Substitutions in a nanobody against a Hymenobacter DUF6970 protein

The target is a DUF6970 domain-containing protein from Hymenobacter.

Target sequence: MKRILYFLLAGAASSLVSACDEVDIAKNTPTCIRTQTEEFARSAACTTDNRTIGASVKEYRFQGQTVYVLDQGSCISDGSAQVISENCQRLGFLGGFAGNTIINGESFDKAEYQRTIWQK

Starting nanobody, numbered sequentially like the target: EVQLVESGGGLVQPGGSLRLSCAASGFTISDYGMSWVRQAPGKGLEWIGRIDTGGRTLYNPSLQSLVTISRDNSKNTLYLQMNSLRAEDTATYYCAREFPGLTTLGYWGQGTTVTVSS

Co-folded model of the target and the binder:
Amino acid sequence: MKRILYFLLAGAASSLVSACDEVDIAKNTPTCIRTQTEEFARSAACTTDNRTIGASVKEYRFQGQTVYVLDQGSCISDGSAQVISENCQRLGFLGGFAGNTIINGESFDKAEYQRTIWQK
Amino acid sequence: EVQLVESGGGLVQPGGSLRLSCAASGFTISDYGMSWVRQAPGKGLEWIGRIDTGGRTLYNPSLQSLVTISRDNSKNTLYLQMNSLRAEDTATYYCAREFPGLTTLGYWGQGTTVTVSS
């Protein structure tokens, strides 16, 4: 009985992993992507609520490689999204009012969503 | 080729209503998130709202009571209904399409101009 309660208190300590201030980043994320996501999370303005889709970092397959997109969220209408490789090399920017759709010579419409790394 | 063509703008009196259309080609509008954005003379862009692939709408809170976004999938057309128009609603109105899975707007129409004047 008391050992089970002690394990429940230790299990309650795991709720520190969901601490309000921590950036909750998906497992198996390359270290450089984790770092850039933490920096982006601190500066990103859009927070998800019933009126807004917040900023995010999302993983895609594109041109045979894994890429990451730093999306500013729906509260920034002419924002651009940075696209970076799994080695954190900048591949380009999507959107802006100029409406760029091309990364490395190919439309990003061809990219396949894999997972969300982080969502504000 | 993805194209978005807005129409339905024009001169309207204060208190009036107007429905704008956005004819899409080169893609099926129900497969992507779509937004309306406006730019008043001498001002920056202001997001109006979006409709997602499932048809759920989200609006700029300051405009929520004045606008309704809808679509007709059989016509591949997005709509913006505007009511109780005021002089400050004078702007160029754009429709735009998201990239898959992003809120980033990559494809924009040329815009249609609405003038609210007595």
């Amino acid at each position: 009985m008391k050992r089970i309660l002690y394990f429940l208190l230790a299990g309650a300590a795991s709720s520190l992993v969901s601490a309000c201030d921590e950036v909750d980043i998906a497992k198996n994320t390359p270290t450089c992507i984790r770092t850039q996501t933490e920096e982006f999370a601190r500066s990103a303005a859009c927070t998800t609520d019933n009126r807004t889709i917040g900023a995010s970092v999302k993983e895609y397959r594109f041109q045979g490689q894994t890429v990451y997109v730093l999306d500013q969220g729906s509260c920034i209408s002419d924002g651009s999204a940075q696209v970076i490789s799994e080695n954190c090399q900048r591949l380009g920017f999507l959107g802006g009012f100029a409406g760029n759709t091309i990364i490395n010579g190919e439309s990003f419409d061809k990219a396949e969503y894999q997972r969300t790394i982080w969502q504000k | 080729e993805v194209q978005l063509v807005e129409s339905g703008g024009g001169l309207v009196q204060p208190g009036g209503s107007l429905r704008l259309s956005c004819a899409a080609s080169g893609f099926t509008i129900s497969d992507y998130g779509m937004s309306w954005v406006r730019q008043a003379p001498g001002k920056g862009l202001e997001w109006i709202g979006r409709i997602d692939t499932g048809g759920r709408t989200l609006y700029n809170p300051s405009l929520q009571s004045l606008v309704t976004i809808s679509r007709d999938n059989s016509k591949n057309t997005l709509y913006l209904q505007m009511n109780s128009l005021r002089a400050e609603d004078t702007a160029t109105y754009y429709c735009a399409r998201e990239f898959p899975g992003l809120t980033t707007l990559g494809y924009w129409g040329q815009g249609t101009t609405v003038t609210v004047s007595s």

Every effect on binding reported here comes from a calculation rather than an experiment, and the structures are computed too.

What does R97K/F99V do to the starting nanobody, the first baseline? The predicted effect is strongly negative. In the binder's CDR3 loop, R97 forms a salt bridge with target D109, while F99 rests against target L94, T101 and F108. The variant cannot be placed reliably on the target. Lysine keeps the charge but changes its geometry, and valine is much smaller than phenylalanine, so either substitution could be responsible.

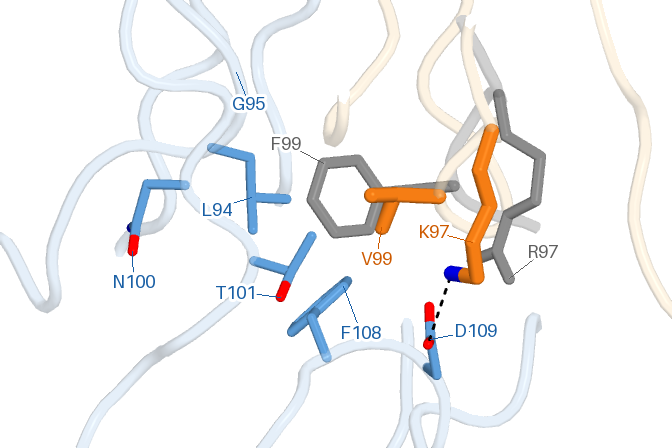
R97K/F99V near target L94, T101, F108 and D109, with old side chains gray, new ones orange and target residues blue. Here and below, any dashes link polar atoms that lie close in one sampled model; some don't hold up in repeat predictions, and the text doesn't count them.

How does T103N/G106H fare? Its predicted effect is also strongly negative, with no dependable model of the complex. In CDR3, T103 lies against target I53, G73 and S74, and hydrogen bonds to target D71 and the backbone of G73 and S74. Binder G106 only grazes target G95, G99, N100 and T101. Asparagine may upset the bonds, or histidine may crowd the target loop; this round cannot separate the two.

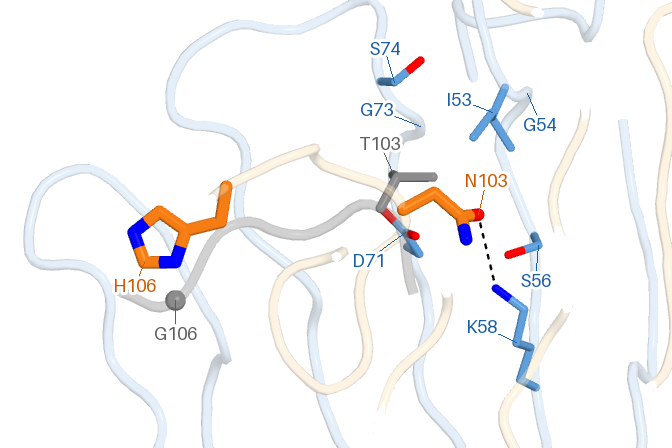
T103N/G106H, with target I53, D71, G73 and S74.

What comes of Y32M/G106S? The pair has a large negative predicted effect, and its position on the target is uncertain. Both original residues make only faint contact: Y32, in CDR1, with target D109, and G106 with the target loop around G99. Glycine may matter for the space it leaves or the backbone shape it allows, though losing the tyrosine could also contribute.

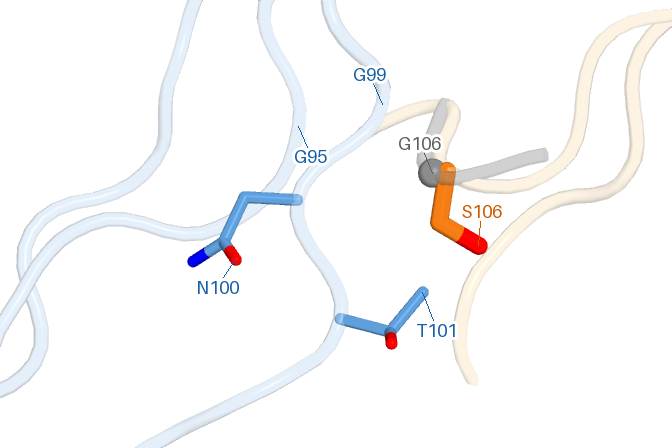
G106S beside target G95, G99, N100 and T101.

What happens with L102I in CDR3? The predicted effect is strongly negative. Binder L102 nestles against Y60, V69 and D71 on the target's strands, whereas the isoleucine variant yields no trustworthy arrangement. The two side chains are equal in size and both hydrophobic, but isoleucine branches closer to the backbone, which suggests that this site is selective about shape.

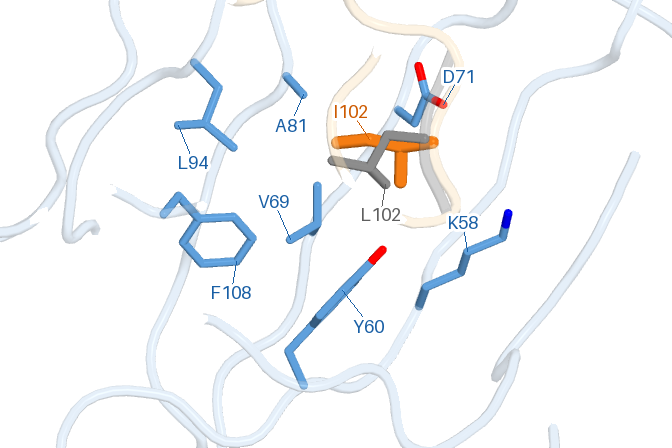
L102I among target K58, Y60, V69 and D71.

And F99E on its own? Again the prediction is sharply negative, and no reliable complex emerges. Glutamate replaces the ring that lies against target L94, T101 and F108, putting a charge into a largely nonpolar patch near acidic target D109. Together with the earlier pair containing valine, this suggests a need for a large hydrophobic side chain.

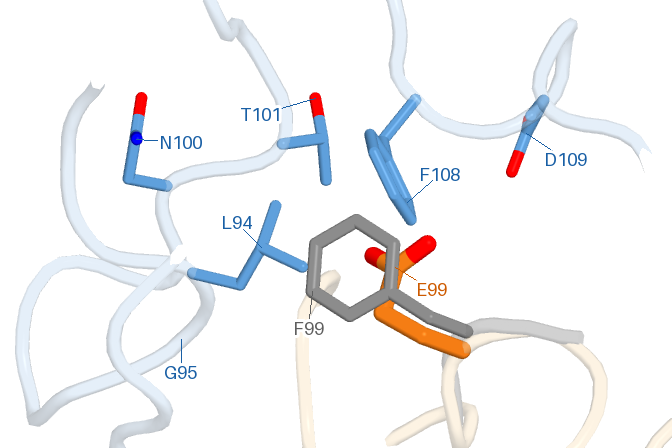
F99E near target L94, T101, F108 and D109.

What does G101N change? The predicted effect is positive, and this variant becomes the baseline. The CDR3 backbone keeps its hydrogen bond to target K58, and the new side chain reaches target Y113. Asparagine probably helps by covering an aromatic surface that glycine leaves unused.

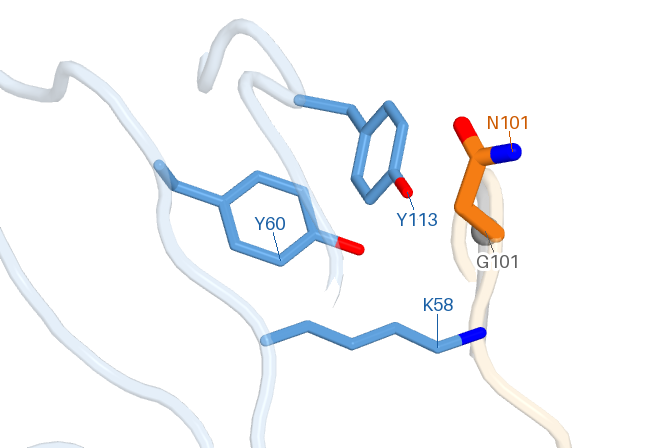
G101N with target K58, Y60 and Y113.

How does L58Y in CDR2 compare? It has a positive predicted effect and joins G101N in the baseline. Leucine contacts target R51 and T52, while tyrosine lies against target N50 and R51; elsewhere, binder L105 gains contact with target S77. A broad ring with a polar tip plausibly suits this polar target loop better than an aliphatic side chain does.

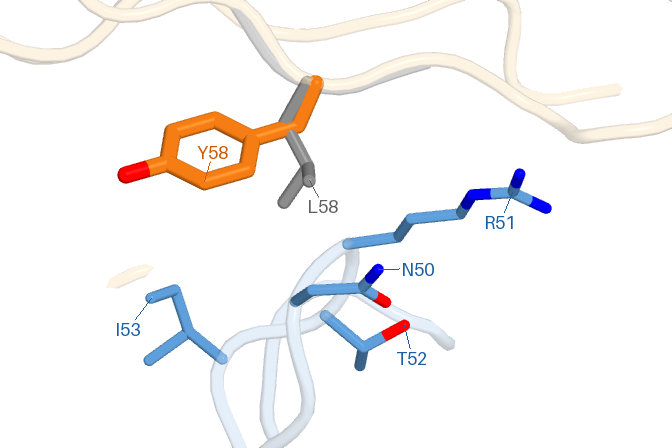
L58Y beside target N50, R51, T52 and I53.

What follows from P100W in CDR3? Here the predicted effect is negative, so the baseline keeps proline. The backbone hydrogen bond to target Y60 survives, but proline's contact with target D109 disappears, and the large indole finds no steady partner in exchange. That lost contact may account for the decline.

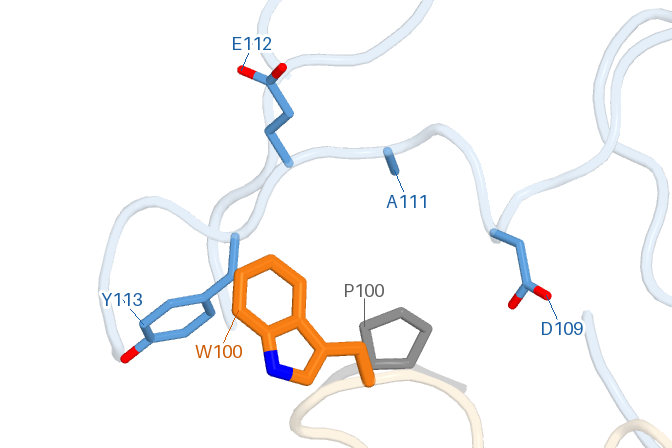
P100W near target D109, A111, E112 and Y113.

Where does Y107N lead? To a strongly negative predicted effect. In CDR3, Y107 leans on target T101 and D109 and hydrogen bonds to target S107 and D109, while asparagine scarcely reaches T101 and D109. Other contacts shift too: binder L45 and W47 gain contacts with target S77, for example, while binder Y94 loses target F97. Tyrosine's length and ring seem to help seat the binder.

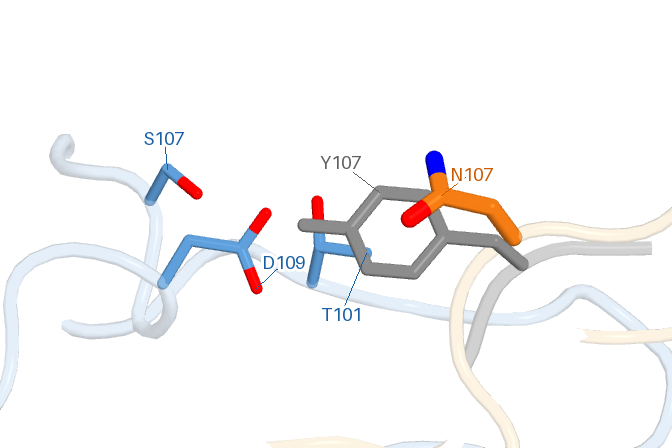
Y107N with target T101, S107 and D109.

What if N101G restores the original glycine? The predicted effect is negative, and asparagine stays. The backbone bond to target K58 remains, but the contact with target Y113 is gone. This mirrors the G101N round and supports the idea that reaching Y113 is what the side chain contributes.

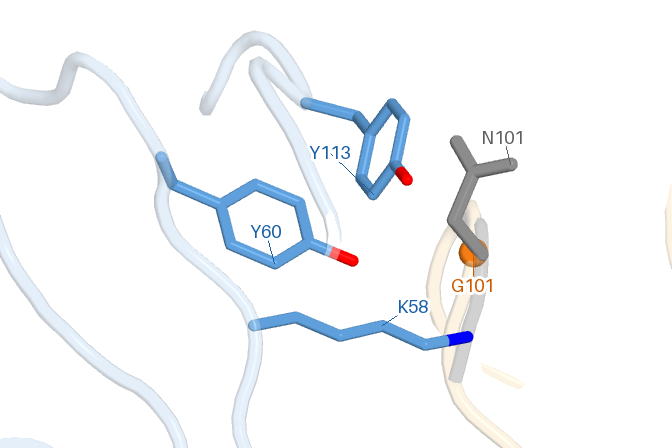
N101G with target K58, Y60 and Y113.

How does the design respond to T103Y? The substitution has a negative predicted effect. Tyrosine still lies against target I53, G73 and S74 and keeps the backbone bond to target D71. However, threonine's side-chain hydrogen bonds to D71, G73 and S74 vanish, and binder T104 loses touch with target L94. A hydroxyl close to the backbone appears to do a job that one at the end of a ring cannot.

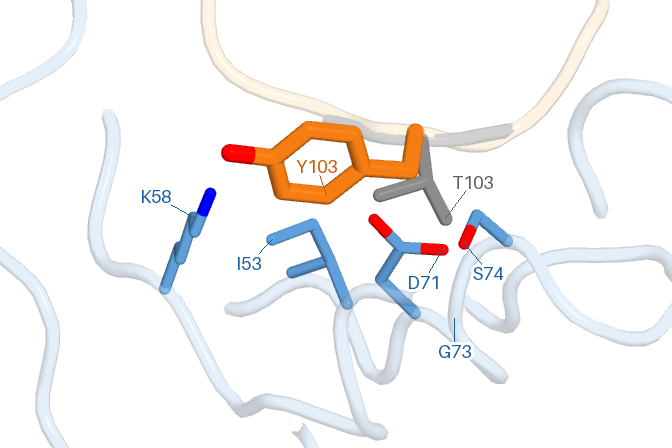
T103Y among target I53, D71, G73 and S74.

What about N101W/Y107N? Together they are strongly negative in the prediction. Tryptophan has the same partners as binder N101, target K58 and Y113, while N107 gives up tyrosine's hydrogen bonds and merely brushes target T101. Binder W108 also loses its bond to the backbone of target G96. Since Y107N alone causes a large drop, it could explain this one, leaving the effect of tryptophan unknown.

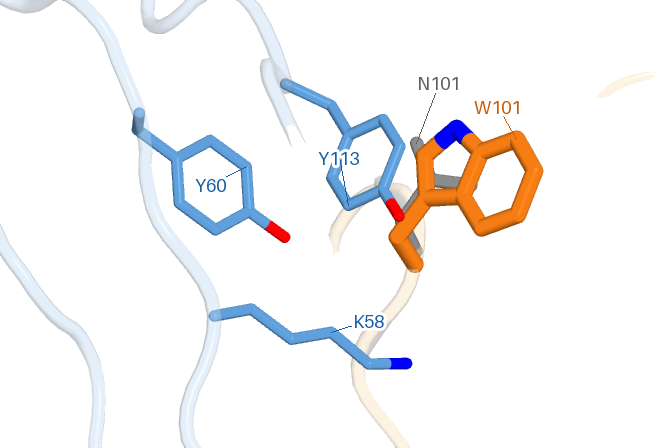
N101W beside target K58, Y60 and Y113.

What does R56S/P100R bring? The predicted effect is positive, and both substitutions enter the baseline. Position 56, in CDR2, has no consistent target contact before or after. In CDR3, R100 keeps the backbone bond to target Y60 and replaces proline's packing against target D109 with a hydrogen bond to that residue's backbone. Arginine's long reach and donor groups offer a plausible explanation, but neither substitution is tested alone, so the credit belongs to the pair.

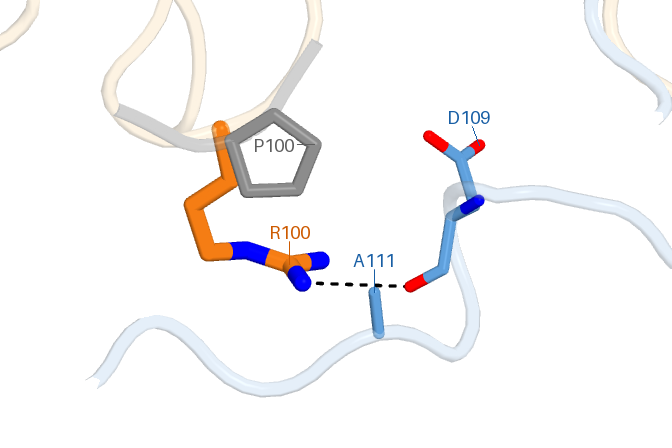
P100R near target D109 and A111.

What does adding a methyl group through G106A do? It has a large negative predicted effect. Alanine only skims target G99 and T101, but farther away binder P61 loses target R51, and binder L105 and W108 lose target S77 as W47 gains it. The local contacts do not explain the size of the drop. With the earlier histidine and serine variants, it hints that CDR3 needs glycine's small size or backbone freedom here.

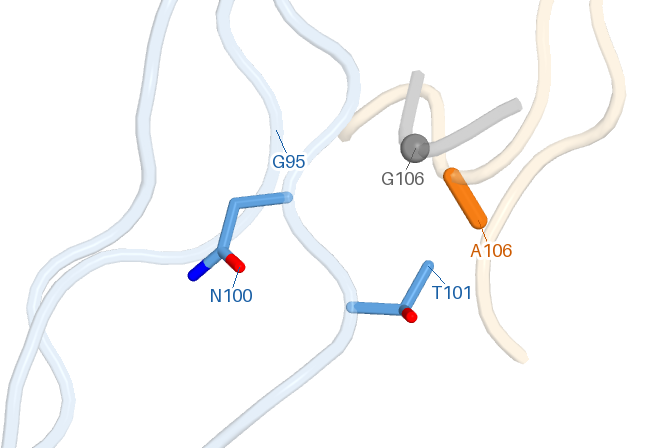
G106A beside target G95, N100 and T101.

How does R97Y/T103D turn out? The predicted effect is strongly negative, and the variant has no convincing placement. Tyrosine cannot reproduce the salt bridge from binder R97 to target D109, and aspartate would put a negative charge where T103 bonds to acidic target D71. Either could be costly, and their shares are unknown.

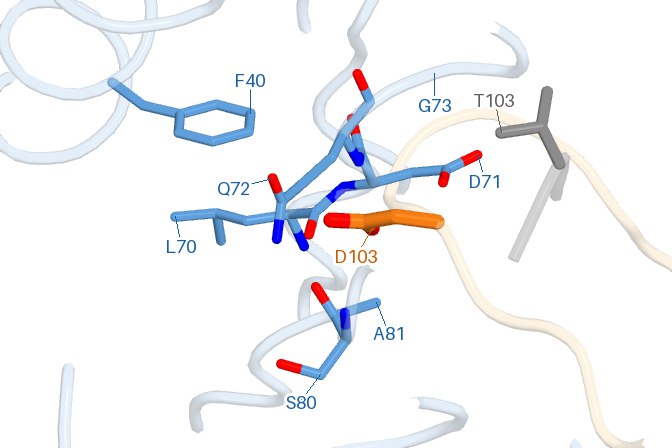
T103D, laid onto the earlier design's pose, with target D71, Q72 and G73.

What is the effect of L105P in CDR3? It is predicted to be strongly negative. Leucine rests against target S77, whereas proline only grazes target G95. Binder W47 and Y58 gain contacts, but V37 and W108 lose target S77, and neighboring T104 loses its backbone bond to target D71. Besides removing leucine's bulk, proline may distort the loop.

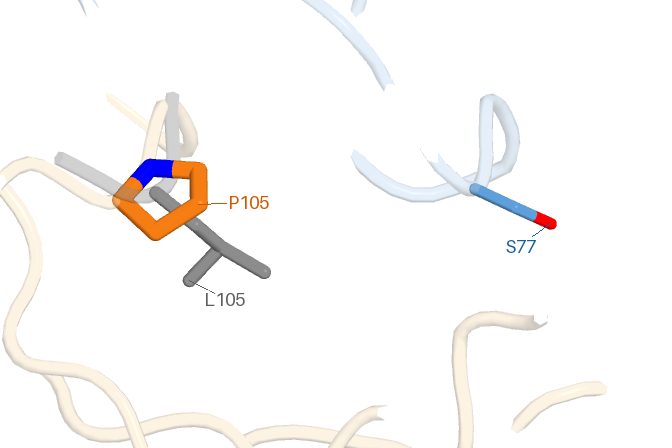
L105P next to target S77.

And L105T at the same position? This predicted effect is strongly negative as well, so leucine remains. Threonine makes only glancing contact with target S77, G95 and G96, and binder W108 again loses S77 while W47 gains it. Because threonine lacks proline's backbone restriction, the two rounds together point to the loss of leucine's hydrophobic bulk.

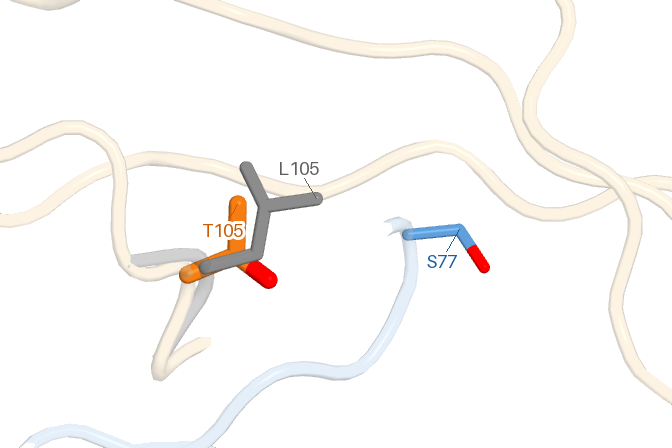
L105T next to target S77.

The best design overall carries R56S/L58Y/P100R/G101N. Relative to the start, the predicted effect is strongly positive, and the interface is modelled with confidence.

Final sequence: EVQLVESGGGLVQPGGSLRLSCAASGFTISDYGMSWVRQAPGKGLEWIGRIDTGGSTYYNPSLQSLVTISRDNSKNTLYLQMNSLRAEDTATYYCAREFRNLTTLGYWGQGTTVTVSS

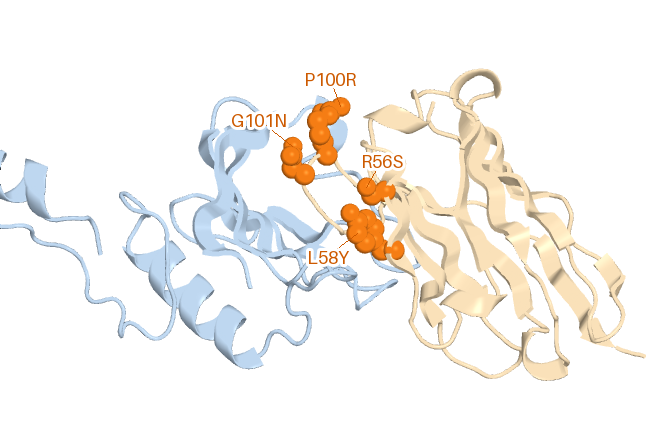
The final complex, with the target pale blue, the binder pale orange and side chains that differ from the start as orange spheres.

The predictions favor a binder whose CDR3 carries most of the interface. For the target's acidic residues, they favor R97 and Y107 facing D109, and the short hydroxyl side chain of T103 facing D71, where the unvaried binder T104 also bonds. For packing, they favor aromatic F99 against target L94 and F108, leucine at 102 against target Y60 and V69, and leucine at 105 beside target S77, followed by glycine at 106. The case for R97 rests on its salt bridge and on paired substitutions only.

Predicted gains lie around this core: asparagine at binder position 101 reaching target Y113, tyrosine at 58 against target N50 and R51, and arginine at 100 bonding to the backbone of target D109, tested only alongside R56S. The binder's framework residues V37, L45, Y94 and W108 cover target S77, D78 and F97, though no round varies them.

The predictions argue against acidic side chains at binder position 99 and probably 103, isoleucine at 102, bulky rings at 100 or 103, proline or threonine at 105, even a small side chain at 106, and shortening Y107 to asparagine.